Interviewer: The target is the antitoxin Xre/MbcA/ParS-like toxin-binding domain-containing protein from Chitinophaga cymbidii.

Target sequence: MEILNHVDKRISKDQLVELKDVICLSYQEIAELLDLTDRTLYLKKSGEVFSVSVSDHLYSLAYLYSSVYRAFMNKARADKWMRRPSKAFRNKTPLALCNTNIGMLAVEEELKRLKMGIY

Starting binder: MKEEEKEELKKELKEVRKEEEKILKKAEEEMKKGGPKSFREVFSLLLSNMAKEVKLEKKLEKQ

Predicted structure:
Amino acid sequence: MEILNHVDKRISKDQLVELKDVICLSYQEIAELLDLTDRTLYLKKSGEVFSVSVSDHLYSLAYLYSSVYRAFMNKARADKWMRRPSKAFRNKTPLALCNTNIGMLAVEEELKRLKMGIY
Amino acid sequence: MKEEEKEELKKELKEVRKEEEKILKKAEEEMKKGGPKSFREVFSLLLSNMAKEVKLEKKLEKQ
């Protein structure tokens, strides 16, 4: 991925906090998705940036939630869907799958089916 | 809330959702061309737009 060498891909703690608040996650929840501790996130200074790997994860998470909000056109219903266990995910929530890139892709695929299956 | 104000909020929400779609499409295109000027800028624009959407939805729900 040569594109990464020409783009500032590092997300700041301030942006993580903004994302967390917009999508209504606790510090504990977003830390778990990033495979970090609450303490690690808390101790990071304002303006400090995350690794490229963590930053890519945050971007993917924001992208996913934006897509979910647009699909439901209602934040409350979108948030509820993200937290509801589903047989499609072997009784895990869509949010629980967002700790990996593969999991987030699975959530996007299911979201895509919902948009088409409204028929 | 007055009916006229409610209709203006609905119009604003539609515009915010359209803008969000444009941001995502632009980001995808720029990633193919070697990436945007600043990935942090794209991320910041997306978050700002999502925050506006949330505020507008909350105002409409209070009615």
């Amino acid at each position: 991925m040569e594109i990464l060498n020409h783009v500032d891909k590092r997300i700041s703690k301030d942006q993580l906090v903004e994302l967390k608040d917009v999508i209504c996650l606790s510090y504990q929840e977003i830390a778990e998705l990033l495979d970090l501790t609450d303490r690690t996130l808390y101790l990071k200074k304002s303006g400090e940036v995350f690794s490229v790997s963590v930053s890519d994860h945050l971007y993917s998470l924001a992208y996913l939630y934006s897509s979910v909000y647009r699909a439901f056109m209602n934040k409350a219903r979108a948030d509820k869907w993200m937290r509801r266990p589903s047989k499609a995910f072997r009784n895990k929530t869509p949010l629980a799958l967002c700790n990996t890139n593969i999991g987030m892709l699975a959530v996007e695929e299911e979201l895509k089916r919902l948009k088409m299956g409204i028929y | 809330m007055k009916e006229e104000e409610k209709e203006e909020l609905k119009k604003e929400l539609k515009e915010v959702r359209k803008e969000e779609e444009k941001i995502l499409k632009k980001a995808e295109e720029e990633m193919k061309k070697g990436g945007p000027k600043s990935f942090r800028e794209v991320f910041s624009l997306l978050l700002s737009n999502m925050a506006k959407e949330v505020k507008l939805e909350k105002k409409l729900e209070k009615q």

Designer: All structures and outcomes here are computed predictions, and none is measured.

Interviewer: The first design changes the binder's E to Q at position 20, P to G at 36 and E to Q at 57. True or false: this costs predicted binding.

Designer: The start has no reliable pose, so the old contacts are unknown. False; predicted binding rises greatly, and this becomes the running best. Q20 hydrogen-bonds to the target's S66, Q57 meets its N74 and the backbone of K75, and G36 grazes its V7 and K9. Neutral amides or a more flexible loop may help, but their effects can't be separated.

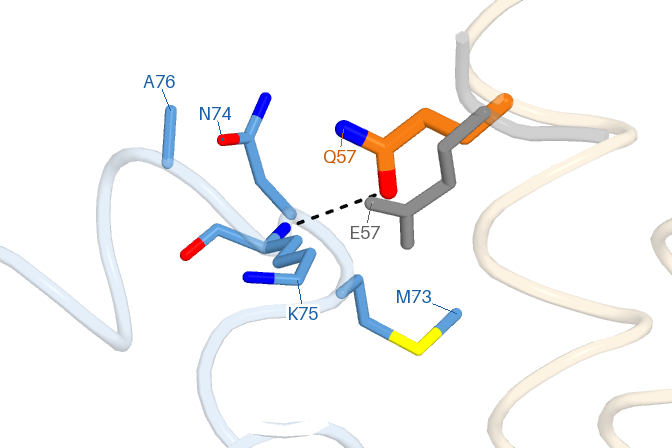
E to Q at 57 near target N74 and K75, with the old side chain gray, the new orange and target residues blue. These views use one predicted model apiece and draw its polar contacts as dashes; the text goes by what most predictions agree on, which may be fewer bonds.

Interviewer: Could R to M at 17, K to E at 18 and F to M at 39 loosen the grip?

Designer: R17 touches the target's R70 and M73, K18 has no stable partner, and F39 lies against the target's K9, I11 and Y59. Yes, the modelled grip loosens greatly. M17 keeps both partners but drops a backbone hydrogen bond, E18 stays free, and M39 loses I11. Methionine may fill the ring's space poorly.

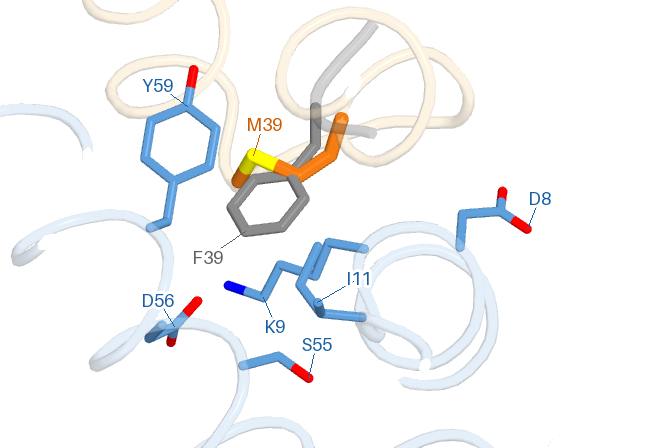
F to M at 39, with target K9, I11 and Y59.

Interviewer: Is binding better after L to M at 46, or not?

Designer: L46, in the second helix, rests on the target's A62. Better, the prediction says, so M46 carries forward. It adds the target's Y59 and Y63, probably because a longer, flexible chain reaches their rings. The binder's R17 also stops crowding the target's like-charged R70.

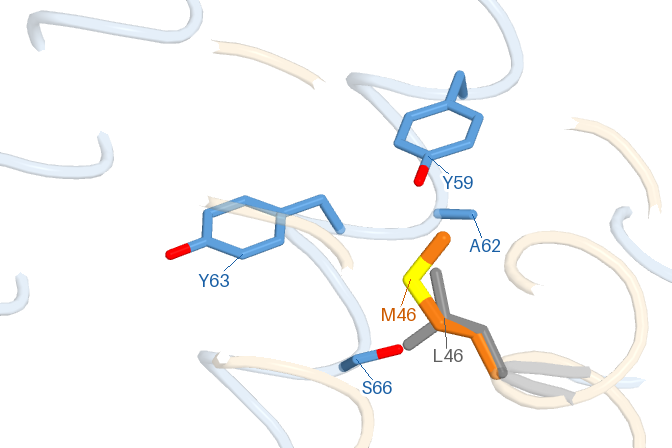
L to M at 46, with target Y59, A62 and Y63.

Interviewer: Is binding lost with G to I at 35 and F to L at 43?

Designer: G35, in the loop, brushes the target's K9, while F43 nestles among its I11, Q15, L19, L58, Y59 and A62. Yes, predicted binding declines steeply. I35 makes only glancing contact, and L43 loses L19, L58 and A62. Leucine seems too small for this largely hydrophobic pocket, though the loop change may contribute.

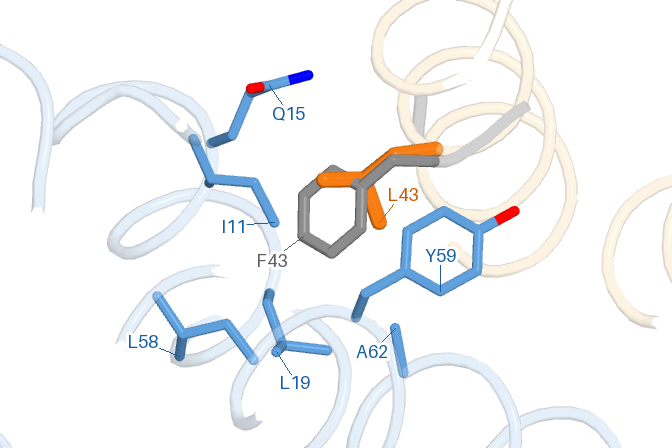
F to L at 43, with target L19, L58 and A62.

Interviewer: True or false: M to F at 50 and Q to A at 57 would cost some binding.

Designer: M50 covers the target's V22, I23, S66 and Y69, and Q57 touches its N74. True, much predicted binding is lost. F50 adds the target's Y65, A57 meets Y69 instead of N74, and the binder's F43 loses L58. The contacts don't clearly explain so large a drop.

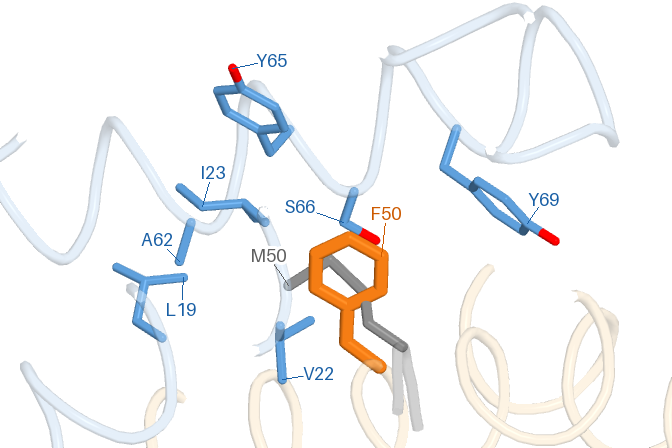
M to F at 50, with target V22, I23, Y65 and Y69.

Interviewer: Could L to F at 24, G to E at 34 and F to W at 39 weaken the hold?

Designer: L24 sits on the target's Y63, S66 and R70, G34's backbone hydrogen-bonds to its K9, and F39 touches its K9, I11 and Y59. Yes, the computed hold is far weaker. F24 trades R70 for Y59 and A62, E34 loses its bond, and W39 swaps I11 for D8. Larger rings may fit less snugly.

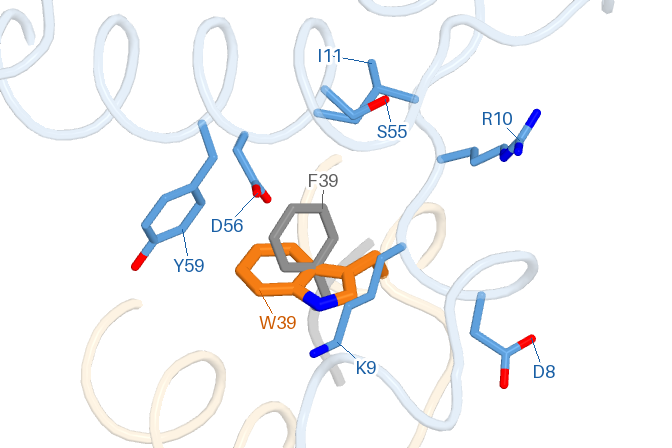
F to W at 39, with target D8, K9, I11 and Y59.

Interviewer: Is binding better after A to I at 27, G to Y at 36 and M to Q at 50?

Designer: A27 tucks against the target's Y59 and Y63, G36 grazes its K9, and M50 covers its V22 and I23 patch. No, it's predicted to be far worse. The binder docks differently: I27 and Y36 hardly make contact, and Q50 moves to the target's M73 and Y69 backbone. Crowding at 27 or polarity at 50 could be responsible.

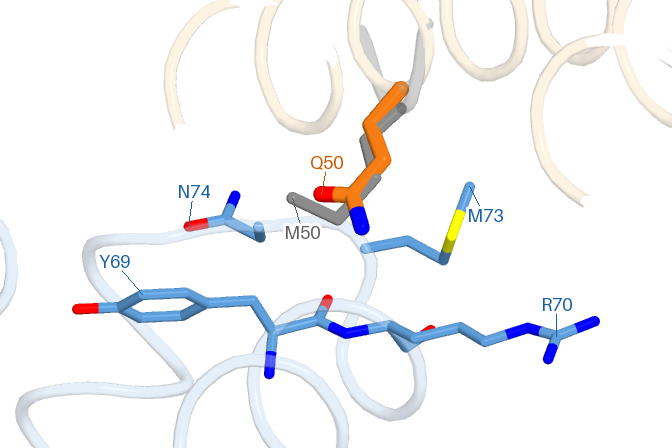
M to Q at 50 near target Y69 and M73, with the old binder overlaid on the new pose.

Interviewer: Is binding lost with F to M at 39, F to A at 43 and M to L at 50?

Designer: Both rings touch the target's I11 and Y59, and M50 reaches its I23. Yes, modelled binding falls sharply. The pose shifts, M39 has no lasting contact, A43 keeps only Y59, and L50 only V22 and Y69. Much of the hydrophobic packing appears to be gone.

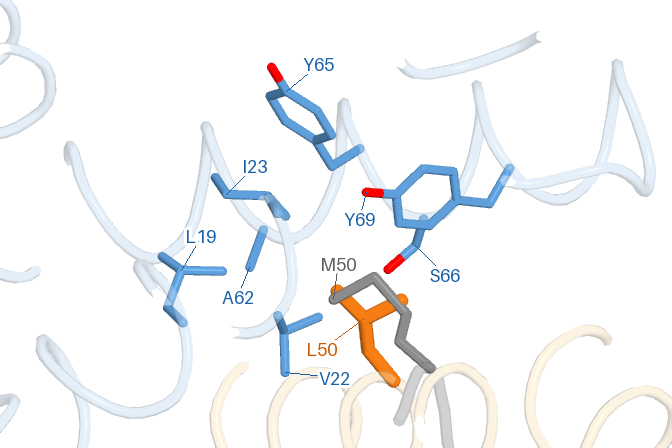
M to L at 50, with target V22, I23 and Y69.

Interviewer: True or false: A to W at 27 and M to W at 46 would cost binding.

Designer: Both old residues touch the target's Y59 and Y63, and M46 also its A62. True, the predicted loss is large. W27 meets the target's A62 and Y63, and W46 its L19, A62 and S66. Neither retains Y59, suggesting too much bulk between the helices and target.

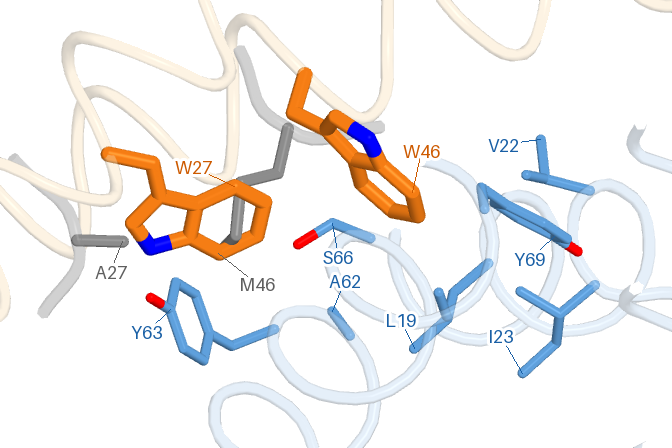
M to W at 46 and A to W at 27, with target L19, A62 and Y63.

Interviewer: Could S to D at 44 cost some grip?

Designer: S44 hydrogen-bonds to the target's Q15. No, the predicted grip stays about as before, and the running best keeps serine. D44 also bonds to Q15, so either small polar group seems adequate.

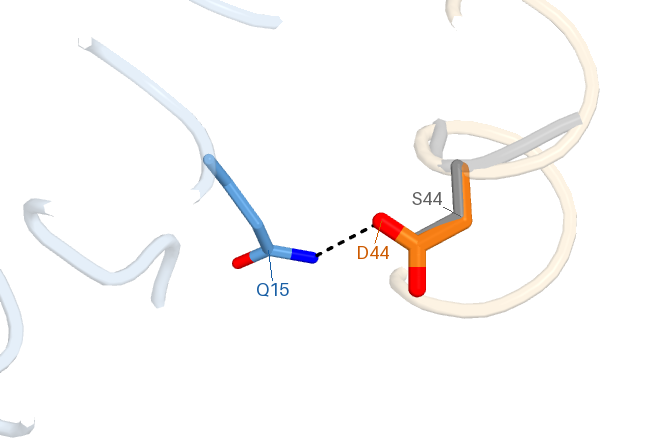
S to D at 44, with target Q15.

Interviewer: Is binding better after A to V at 27, F to A at 39 and S to E at 48, or not?

Designer: A27 meets the target's Y59 and Y63, F39 its K9, I11 and Y59, and S48 skims its E18. Not; it's computed to be far worse. V27 keeps only Y59, A39 scarcely reaches it, and E48 still skims E18. Removing the ring plausibly leaves a gap.

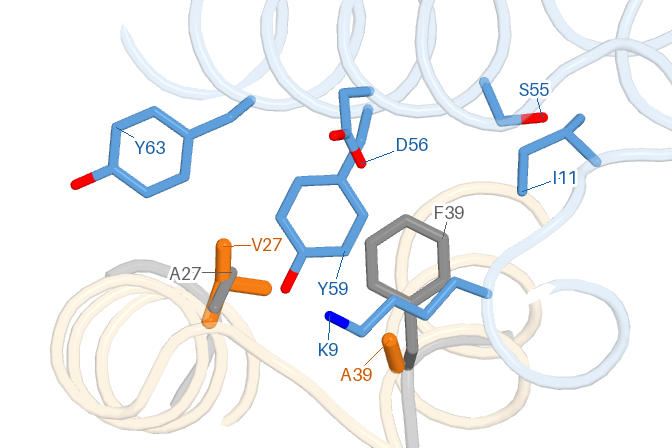
F to A at 39 and A to V at 27, with target I11, Y59 and Y63.

Interviewer: Is binding lost with F to N at 39, F to V at 43 and L to F at 47?

Designer: The phenylalanines flank the target's I11 and Y59, and L47 leans on its E18 and L19. Yes, predicted binding declines severely. No reliable pose remains to inspect, but losing both rings is a plausible cause.

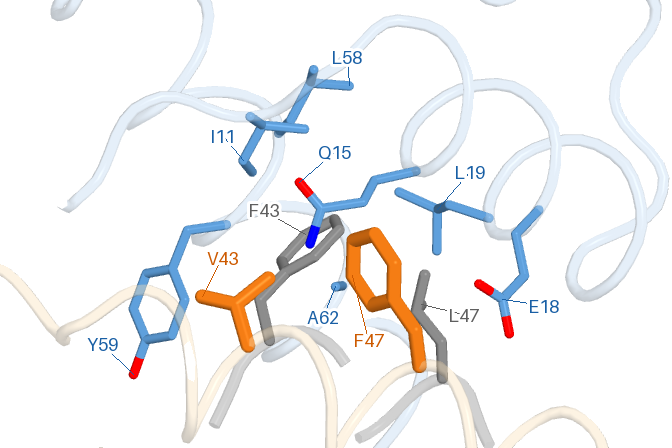
F to V at 43 and L to F at 47, with target I11, E18, L19 and Y59.

Interviewer: True or false: E to Y at 21, F to L at 39 and M to I at 50 would cost binding.

Designer: E21 forms a salt bridge with the target's R70, F39 touches its K9, I11 and Y59, and M50 its V22, I23, S66 and Y69. True, by a wide predicted margin. Y21 touches R70 without the charge pairing, L39 keeps only Y59, and I50 loses I23 and S66. Any of these could matter.

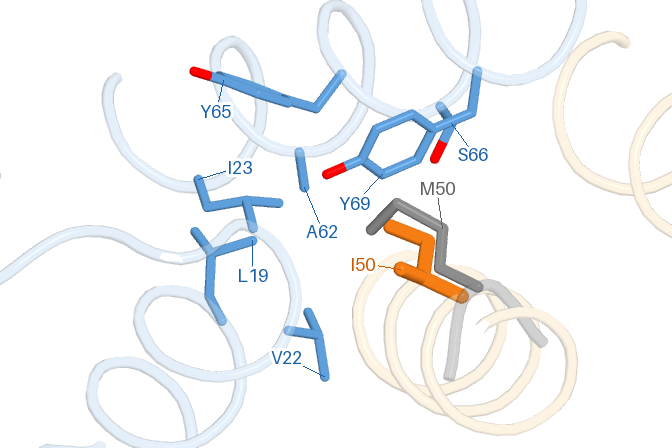
M to I at 50, with target V22, I23, S66 and Y69.

Interviewer: Could R to F at 17 and V to D at 54 loosen the grip?

Designer: R17 rests on the target's M73 and bonds to its backbone, while V54 touches its K75. No, the modelled grip tightens, making this the running best. F17 lies against R70 and M73, with its backbone bonding to R70, and D54 forms a salt bridge with K75. Both plausibly suit these positive residues, though neither substitution is isolated.

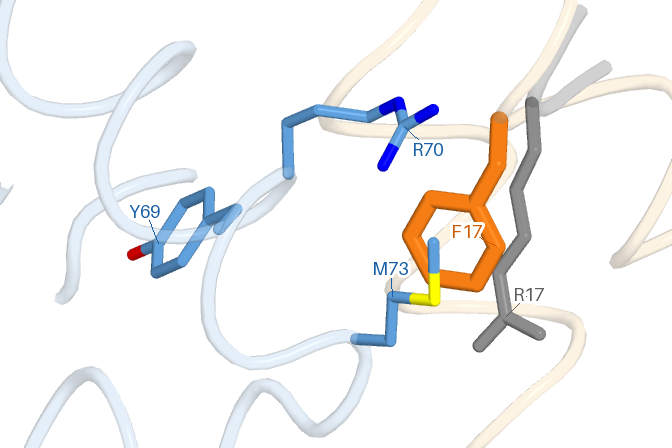
R to F at 17, with target R70 and M73.

Interviewer: Is binding better after L to I at 24?

Designer: L24 contacts the target's Y63, S66, S67 and R70. Not better; the prediction is about unchanged, and leucine stays. I24 loses only S67, and the binder's A27 slips off Y63. A similarly sized hydrophobic chain seems sufficient.

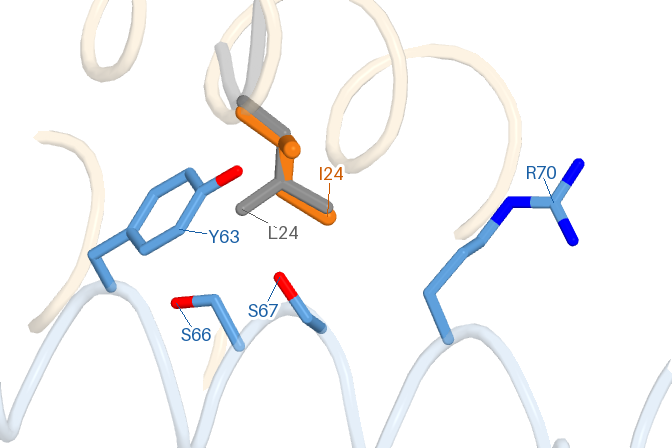
L to I at 24, with target Y63, S66, S67 and R70.

Interviewer: Is binding lost with G to N at 34?

Designer: G34's backbone hydrogen-bonds to the target's K9. Yes, predicted binding declines. N34 loses that bond and merely brushes the target's E2, and the binder's D54 loses its salt bridge. Glutamate also lost the K9 bond, so the loop may need glycine's backbone freedom.

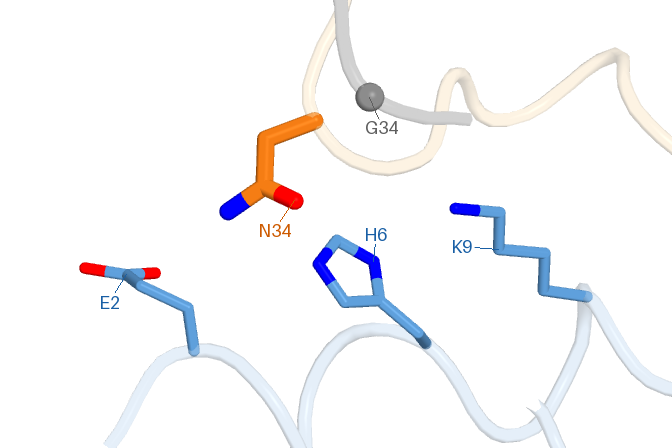
G to N at 34, with target E2 and K9.

Interviewer: True or false: A to S at 27, L to E at 47 and D to I at 54 would cost binding.

Designer: A27 meets the target's Y59 and Y63, L47 its E18 and L19, and D54 its K75. True, predicted binding drops heavily. In a different pose, S27 has no stable partner, E47 pairs with K75, and I54 grazes the target's M73. An acid at 47 may be unwelcome beside E18 and L19.

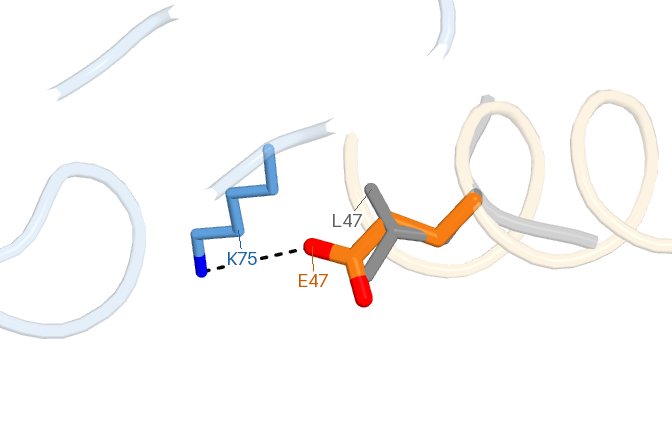
L to E at 47 near target K75, with the old binder overlaid on the new pose.

Interviewer: Which design is best overall, and what does this target want?

Designer: The best carries F17, Q20, G36, M46, D54 and Q57, and is predicted to bind far better than the start: MKEEEKEELKKELKEVFKEQEKILKKAEEEMKKGGGKSFREVFSLMLSNMAKEDKLQKKLEKQ

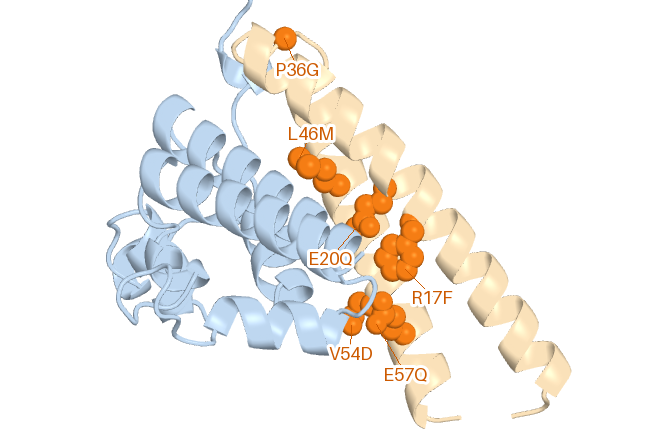
The final complex, with the target pale blue, the binder pale orange and side chains changed from the start as orange spheres.

Designer: The predictions favor a hydrophobic core: binder F39 and F43 around the target's I11 and Y59, flexible M46 against its Y59 and Y63, L47 on its L19, and M50 over its V22 and I23. The binder's first helix adds small A27, M31, and leucine or isoleucine at 24 along the target's Y63.

At the edges, they favor binder G34 by the target's K9, serine or aspartate at 44 for its Q15, F17, Q20 and E21 around its R70, and D54 and Q57 by its K75. They disfavor replacing either core phenylalanine or M50, enlarging 27, charging 47 and giving 34 a side chain, though only that last warning rests on a lone substitution.